# Tuning a nanobody against a STAS domain, mutation by mutation

The target is a STAS domain-containing protein from an unclassified Embleya, possibly just one domain of it: MYSCPSFTVTTVLAASSAVITVSGEIDVDAVPELEFALDRCLDQRSGVIRLDLGAVRFCDCAGLSALLRARLRAYGLGSTLLLHDVPPAVARLLTLTETDELFERRVAAA

The starting binder is a 113-residue nanobody: DVQLQASGGGSVQAGGSLRLSCVASQNILIFDQMGWYRQVPGSQRERVALIGNRRIYYAGSVEGRFTISRDNAKNSIYLQMNNLKPEDSAVYYCRAQGPRDYWGQGTQVTVSS

Here is the predicted structure of the unmutated complex.
């Protein structure tokens, strides 16, 4: 069995909002694909972009940096990036780096 | 449902060129991105080049030698591979990501020293 890529992103667009669903590992290799998905959401003038992290298994500091850059880019264009279904590995990293207040997020059980 | 058909692989001497094509069965403007990945046996698939509506990405190992392009009227993307090296030998896969994630069948590229 051949291995699959460690990162997958899909995007569902609505009239003024979008959901970006990511799975696998958020690291430096994920940056280009996340940027392409964000481009599409911002081109459609999505006011709220929900980043669904429920299937993310791993996030390192490079991955966190990519999420922070995505937030900054969305904010600069008048959009809000929200984290949704944040798994423990990502939540722990946000807490350790004191960046969890930079995102409005939803826990999967909430 | 979307189908991706990749073609254009083959054997070539080092320094040579090949052009890969990937034809989608539906309008490619619905995708956030399309691109090329490659895999040698025993390794993970690696990202080679991606193209979207307003940006292009190249892996560092191919930048300057490979060119990705898109023809929206033909629902196709292309990878022009110049100055090929033995390290470029792999199965090349076309991928499209948008509402869903689609992969094409691979096409073999073999570069001889």
């Amino acid at each position: 069995m051949y291995s699959c890529p460690s990162f997958t992103v899909t995007t569902v667009l609505a009239a003024s909002s979008a959901v970006i669903t990511v799975s696998g590992e958020i690291d430096v290799d994920a940056v280009p694909e996340l940027e392409f998905a964000l481009d599409r959401c911002l081109d459609q003038r999505s006011g709220v972009i929900r980043l669904d992290l429920g299937a993310v298994r791993f996030c390192d500091c490079a991955g966190l940096s990519a999420l922070l850059r995505a937030r900054l880019r969305a904010y600069g264009l008048g959009s809000t990036l929200l984290l949704h279904d944040v798994p423990p590995a990502v939540a722990r990293l946000l807490t350790l780096t004191e960046t969890d207040e930079l995102f409005e997020r939803r826990v999967a059980a909430a | 449902d979307v189908q991706l058909q990749a073609s254009g692989g083959g054997s070539v001497q080092a320094g040579g060129s090949l052009r890969l094509s990937c034809v989608a069965s539906q309008n490619i403007l619905i995708f956030d991105q399309m691109g090329w990945y490659r895999q040698v046996p025993g390794s993970q698939r690696e990202r080679v080049a991606l193209i979207g509506n307003r940006r292009i990405y190249y892996a560092g190992s191919v930048e300057g030698r490979f060119t990705i392009s898109r023809d929206n009227a033909k629902n196709s993307i292309y990878l022009q591979m110049n100055n090929l090296k033995p390290e470029d030998s792999a199965v090349y896969y076309c991928r499209a990501q948008g509402p869903r994630d689609y992969w094409g069948q691979g096409t073999q590229v073999t570069v001889s020293s």

The site centers on a helical stretch of the target, where Pro32, Phe36 and Ala37 offer nonpolar surface among the acidic Asp29, Glu33, Glu35, Asp39 and Asp43 and the basic Arg40. Nearby lie Arg73, a strand running from Val9 to Val12, and the N-terminal loop.

All structures and binding effects here are computed, and none has been tested in the lab. Each step is compared with the reference, meaning the best design so far. Residues are numbered sequentially along each chain, without a special antibody scheme.

## Step 1: R54H

Q: The binder's Arg54, in CDR2, forms a salt bridge with the target's Asp43 but also sits near its like-charged Arg73. What does R54H do?

A: Computed binding stays about the same, so Arg54 remains. His54 packs against Asp39 and Asp43 and hydrogen bonds to the latter. These contacts, along with relief from the repulsion, may offset the lost salt bridge.

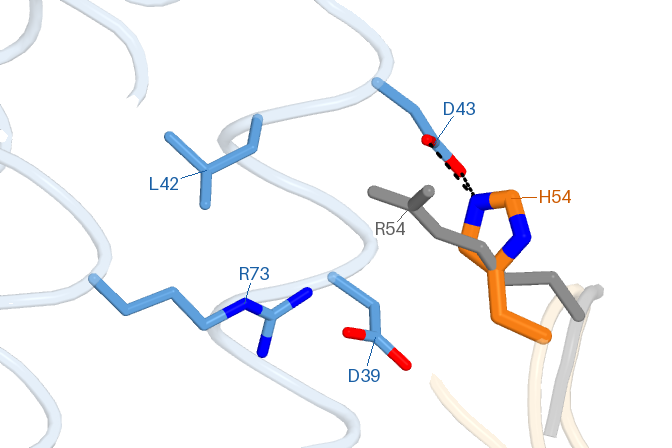
R54H beside the target's Asp39, Leu42, Asp43 and Arg73, with the old side chain gray, the new one orange and target residues blue. The close-ups each come from a single predicted structure, whose polar contacts are dashed; the description keeps to bonds found in a majority of the models.

## Step 2: G98I

Q: Gly98, in the binder's CDR3, makes a backbone-to-backbone hydrogen bond with the target's Thr11. How does G98I fare?

A: It ranks far lower and is dropped. The model cannot place this variant on the target with confidence, so there are no new contacts to read. Pairing backbones requires a close approach, which a branched side chain could plausibly obstruct.

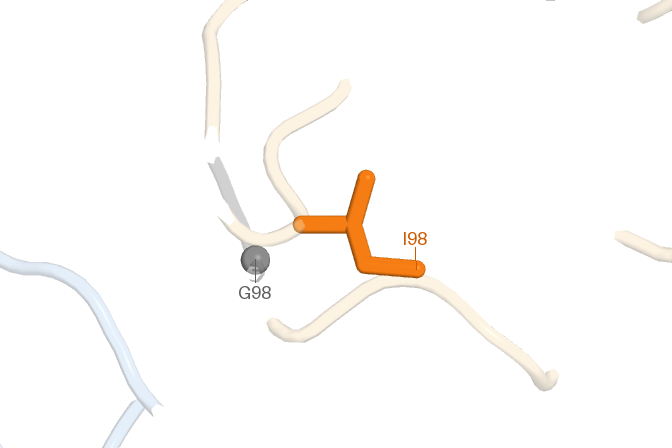
Close-up of G98I, with no target residue near enough to appear.

## Step 3: Y57F

Q: The binder's Tyr57, in CDR2, rests against the target's Pro32 and Phe36. What happens when Y57F removes its hydroxyl?

A: The ranking barely moves, and the reference stands. Phe57 touches the same residues, which suggests that the ring does the work and the hydroxyl adds little.

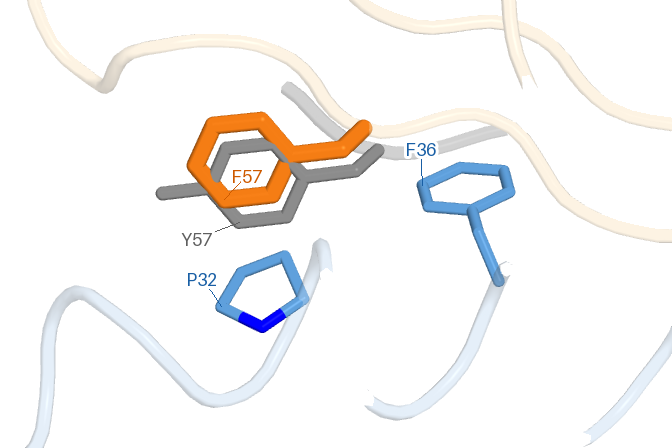
Y57F with the target's Pro32 and Phe36.

## Step 4: Q33I

Q: Gln33, in the binder's CDR1, lies against the target's Glu33 and Phe36 and hydrogen bonds to the Glu33 backbone. What comes of Q33I?

A: Computed binding goes down, so the mutation is set aside. Ile33 still touches both residues, but the hydrogen bond is gone. A compact, branched side chain probably adds too little packing to make up for it. The binder's Arg47 also stops packing against Glu33, though that happens in steps 1 and 3 with no apparent cost.

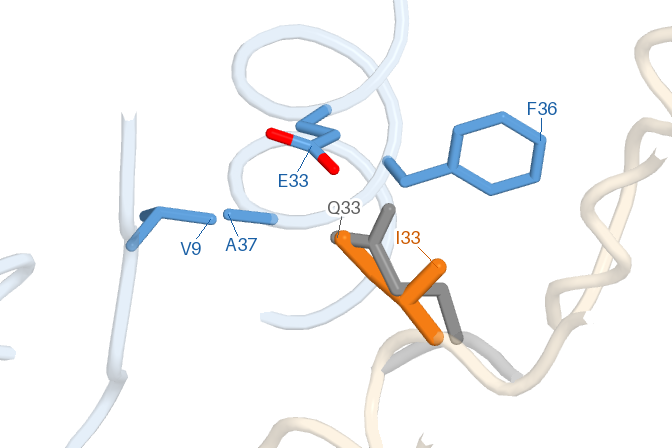
Q33I among the target's Val9, Glu33, Phe36 and Ala37.

## Step 5: G98T

Q: G98T puts a small polar side chain on the binder glycine whose backbone pairs with the target's Thr11. How does it compare?

A: Computed binding falls sharply, and Gly98 stays. No reliable bound arrangement emerges. Threonine is smaller and more polar than isoleucine, so greasiness alone is unlikely to be the trouble. Both branch right next to the backbone, where room may be scarce.

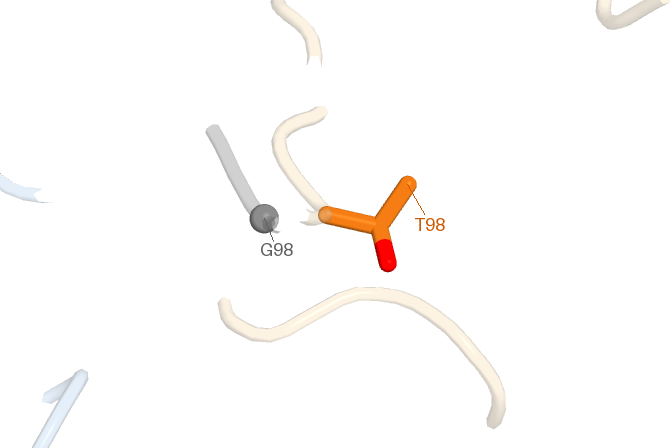
Close-up of G98T, with no target residue within drawing range.

## Step 6: Y57W

Q: Y57W enlarges the binder ring that lies on the target's Pro32 and Phe36. Where does it rank?

A: Higher, and it becomes the new reference. Trp57 has the same partners as tyrosine, but its fused rings probably cover them more fully. Proline and phenylalanine both pack well against aromatic faces. Together with step 3, this suggests that ring area matters more here than a hydroxyl.

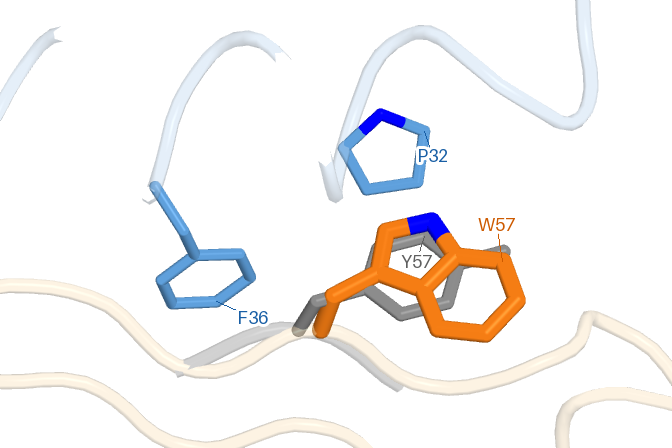
Y57W with the target's Pro32 and Phe36.

## Step 7: F31V

Q: In the reference, the binder's Phe31 in CDR1 hydrogen bonds through its backbone to the target's Arg40. What is the effect of F31V?

A: The variant ranks lower and is not kept. Val31 only grazes Arg40, and the hydrogen bond disappears. Valine has the same backbone atoms, so the effect is presumably indirect: the phenyl ring may help hold the loop in a shape that presents them.

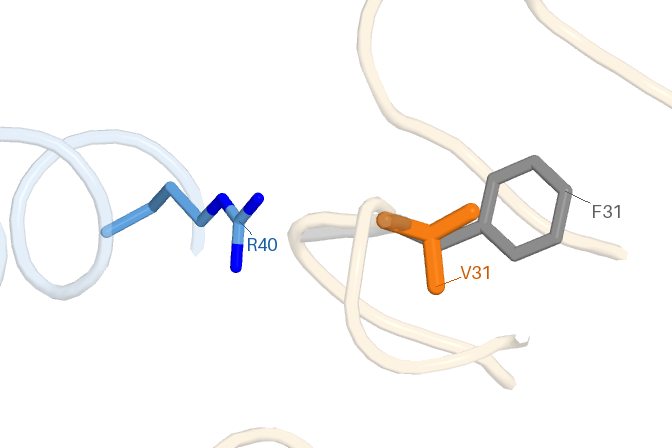
F31V next to the target's Arg40.

## Step 8: R95M

Q: The binder's Arg95, in CDR3, forms a salt bridge with the target's Glu33 and a hydrogen bond with its Thr8. What follows from R95M?

A: Computed binding goes down steeply, and the arginine is retained. The variant has no trustworthy docked position. Methionine is long and flexible too, but it has neither the charge nor the hydrogen bond donors, so Glu33 probably loses an important partner.

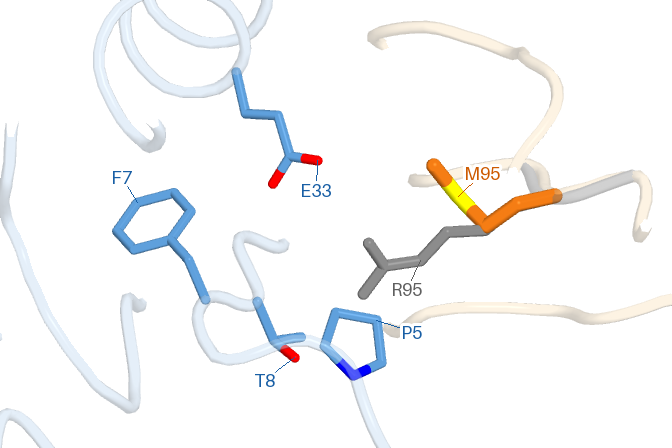
R95M laid onto the earlier design's pose, with the target's Pro5, Phe7, Thr8 and Glu33.

## Step 9: L50N

Q: Leu50, in the binder's CDR2, packs against the target's Pro32 and Phe36. How does the polar substitution L50N do?

A: It ranks below the reference, so Leu50 stays. Asn50 keeps contact with Phe36 but loses Pro32. Other contacts shift too: the binder's Gln33 moves its hydrogen bond from the backbone of the target's Glu33 to the side chain, and stops packing against it. An amide is likely a poor match for this nonpolar patch, where it would shed water for little return.

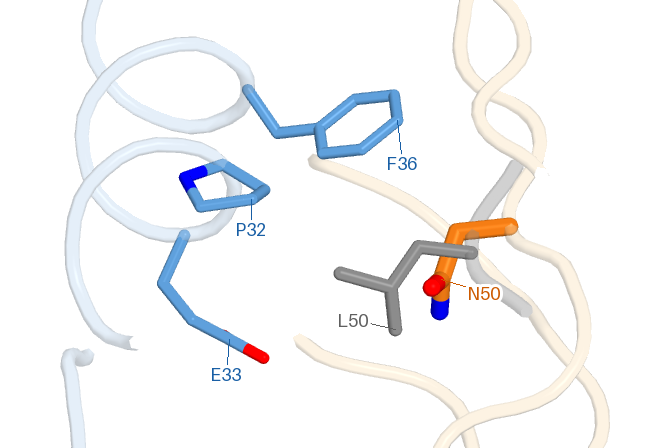
L50N with the target's Pro32, Glu33 and Phe36.

## Step 10: G52L

Q: The binder's Gly52, in CDR2, just brushes the target's Phe36. What happens when G52L adds a hydrophobic side chain?

A: The design ranks much lower and is discarded, with no dependable model of the complex. Light contact at a glycine need not mean there is a cavity to fill. Leucine may collide with the target helix or distort CDR2.

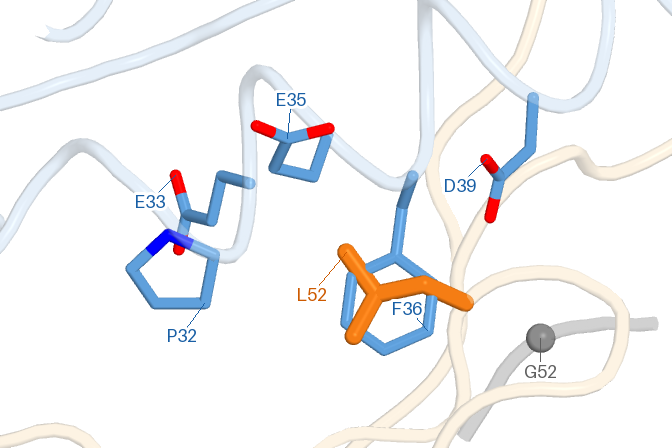
G52L laid onto the earlier design's pose, with the target's Pro32, Glu33, Glu35, Phe36 and Asp39.

## Step 11: G98R

Q: G98R places a long, charged side chain where the binder's backbone meets the target's Thr11. What is the result?

A: A large drop in computed binding leaves the reference unchanged. Once more, the binding mode is uncertain. Arginine does not branch next to the backbone, so branching cannot be the whole story. With nonpolar, polar and charged replacements all faring alike, the position probably needs glycine's tiny size or its backbone freedom.

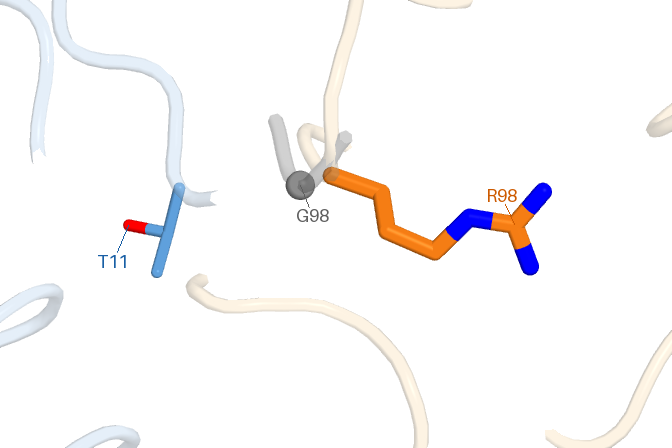
G98R near the target's Thr11.

## Step 12: Q33F

Q: The binder's Gln33 still packs on the target's Glu33 and Phe36, with a hydrogen bond to the Glu33 backbone. How does Q33F rank?

A: Computed binding goes up, and Q33F joins Y57W in the reference. Like isoleucine, Phe33 keeps the packing partners and gives up the hydrogen bond. The difference is probably shape, since a broad ring can cover more of Phe36 and the nonpolar stem of Glu33.

The framework contacts also change. The binder's Arg45 now packs against the target's Tyr2, while its Tyr37 loses a hydrogen bond to Glu33 and its Arg47 no longer packs on Asp29 or Glu33. The gain may therefore reflect more than the ring's own contacts.

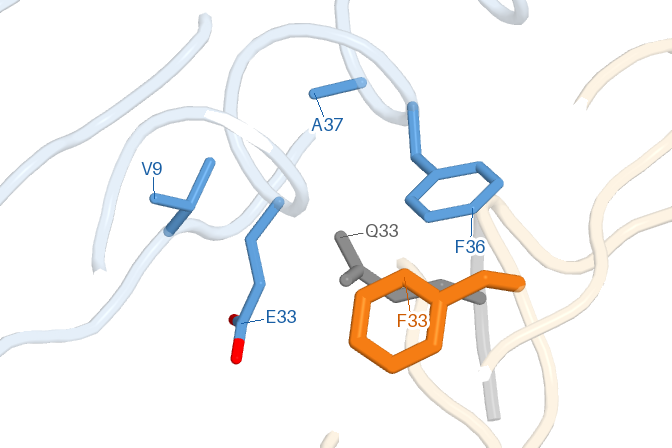
Q33F among the target's Val9, Glu33, Phe36 and Ala37.

## Step 13: P99S

Q: Pro99, in the binder's CDR3, makes only glancing contact with the target's Thr10 and Thr11. What does P99S do?

A: It ranks higher and is carried forward. Ser99 lightly touches Thr10, Thr11, Val12 and Arg40, while the binder's Asp32 stops packing against Arg40. These contacts do not explain the gain. One possibility is that removing proline's rigid ring lets neighboring Gly98 settle better against the strand.

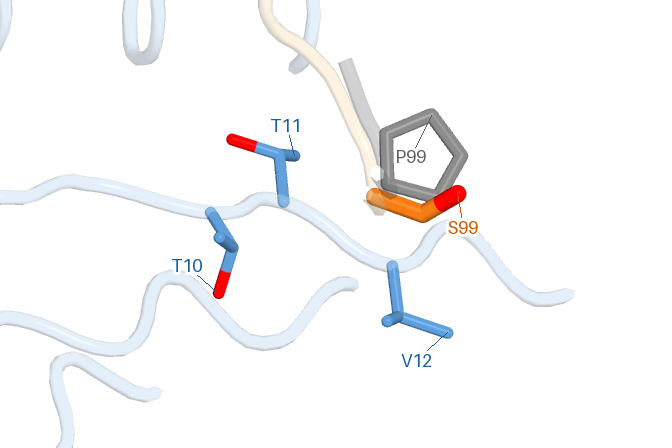
P99S alongside the target's Thr10, Thr11 and Val12.

## Step 14: R54S

Q: The binder's Arg54 now packs against the target's Asp39, still pairing with Asp43 and lying near Arg73. How does R54S compare?

A: The two designs rank about level, and Arg54 is kept. Ser54 hardly reaches either aspartate. As histidine was also tolerated, arginine seems to contribute little overall, perhaps because its attraction to Asp43 is balanced by repulsion from Arg73.

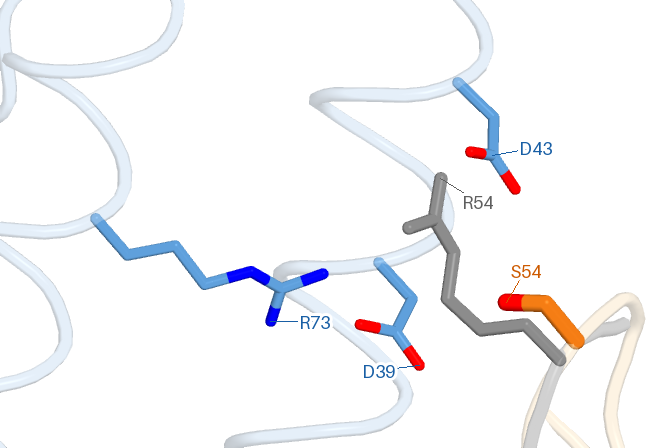
R54S with the target's Asp39, Asp43 and Arg73.

## Step 15: L29F

Q: Leu29, in the binder's CDR1, skims the target's Arg40 in the current reference. What comes of L29F?

A: Computed binding is essentially unchanged, so the reference holds. Phe29 also only skims Arg40, and a new contact between the binder's Tyr37 and the target's Tyr2 brings no evident benefit. The ring probably has too little surface to lie against at this edge of the site.

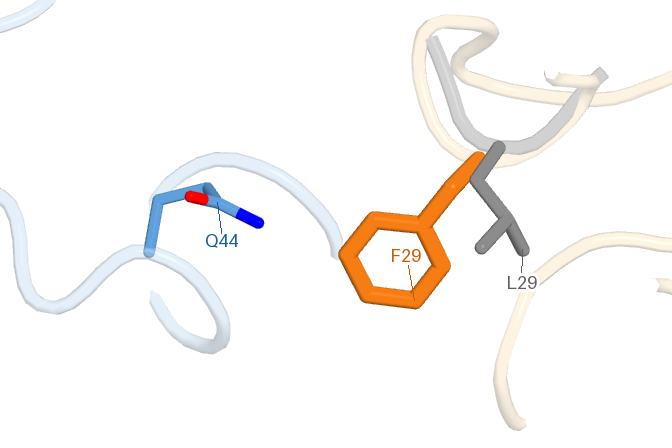
L29F near the target's Gln44.

## Step 16: D32Y

Q: The binder's Asp32, in CDR1, forms a salt bridge with the target's Arg40, hydrogen bonds to Thr11 and packs against Phe36 and Ala37. How does D32Y fare?

A: It ranks far below the reference and is left out. The model finds no convincing way to dock it. Aspartate links the target's strand and helix with a short, charged side chain, whereas tyrosine removes the charge and may well be too bulky for the space.

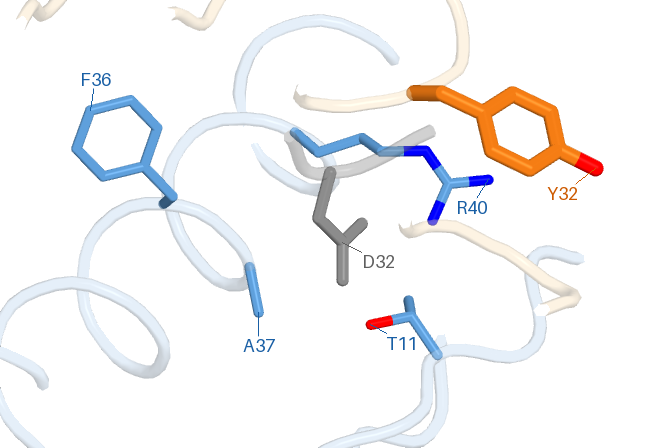
D32Y with the target's Thr11, Phe36, Ala37 and Arg40.

## What this target wants from a binder

The best design carries Q33F, Y57W and P99S: DVQLQASGGGSVQAGGSLRLSCVASQNILIFDFMGWYRQVPGSQRERVALIGNRRIWYAGSVEGRFTISRDNAKNSIYLQMNNLKPEDSAVYYCRAQGSRDYWGQGTQVTVSS

It ranks far higher than the start, although its predicted interface is only moderately confident.

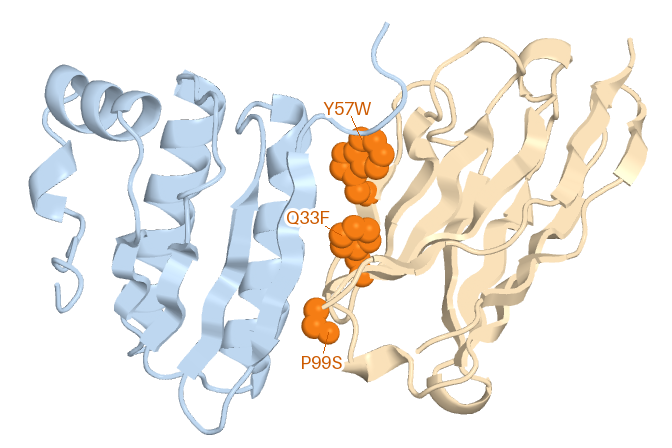
The whole final complex, with the target pale blue, the binder pale orange and the side chains that differ from the start as orange spheres.

The predictions favor nonpolar cover for the target's Phe36 and Pro32: tryptophan at binder position 57, phenylalanine at 33 and leucine at 50. Around that patch, they favor matched charges, with the binder's Arg95 facing Glu33 and its Asp32 facing Arg40 and Thr11. The binder's Arg47 and Arg55 also pair with the helix's acidic residues, though neither was varied.

In the loops, the models prefer glycine at binder positions 52 and 98, phenylalanine over valine at 31, and serine over proline at 99. Positions 29 and 54 tolerate the substitutions tried. The changes to avoid, by these predictions, are adding side chains at those glycines, neutralizing Asp32 or Arg95, making position 50 polar, and putting isoleucine at 33.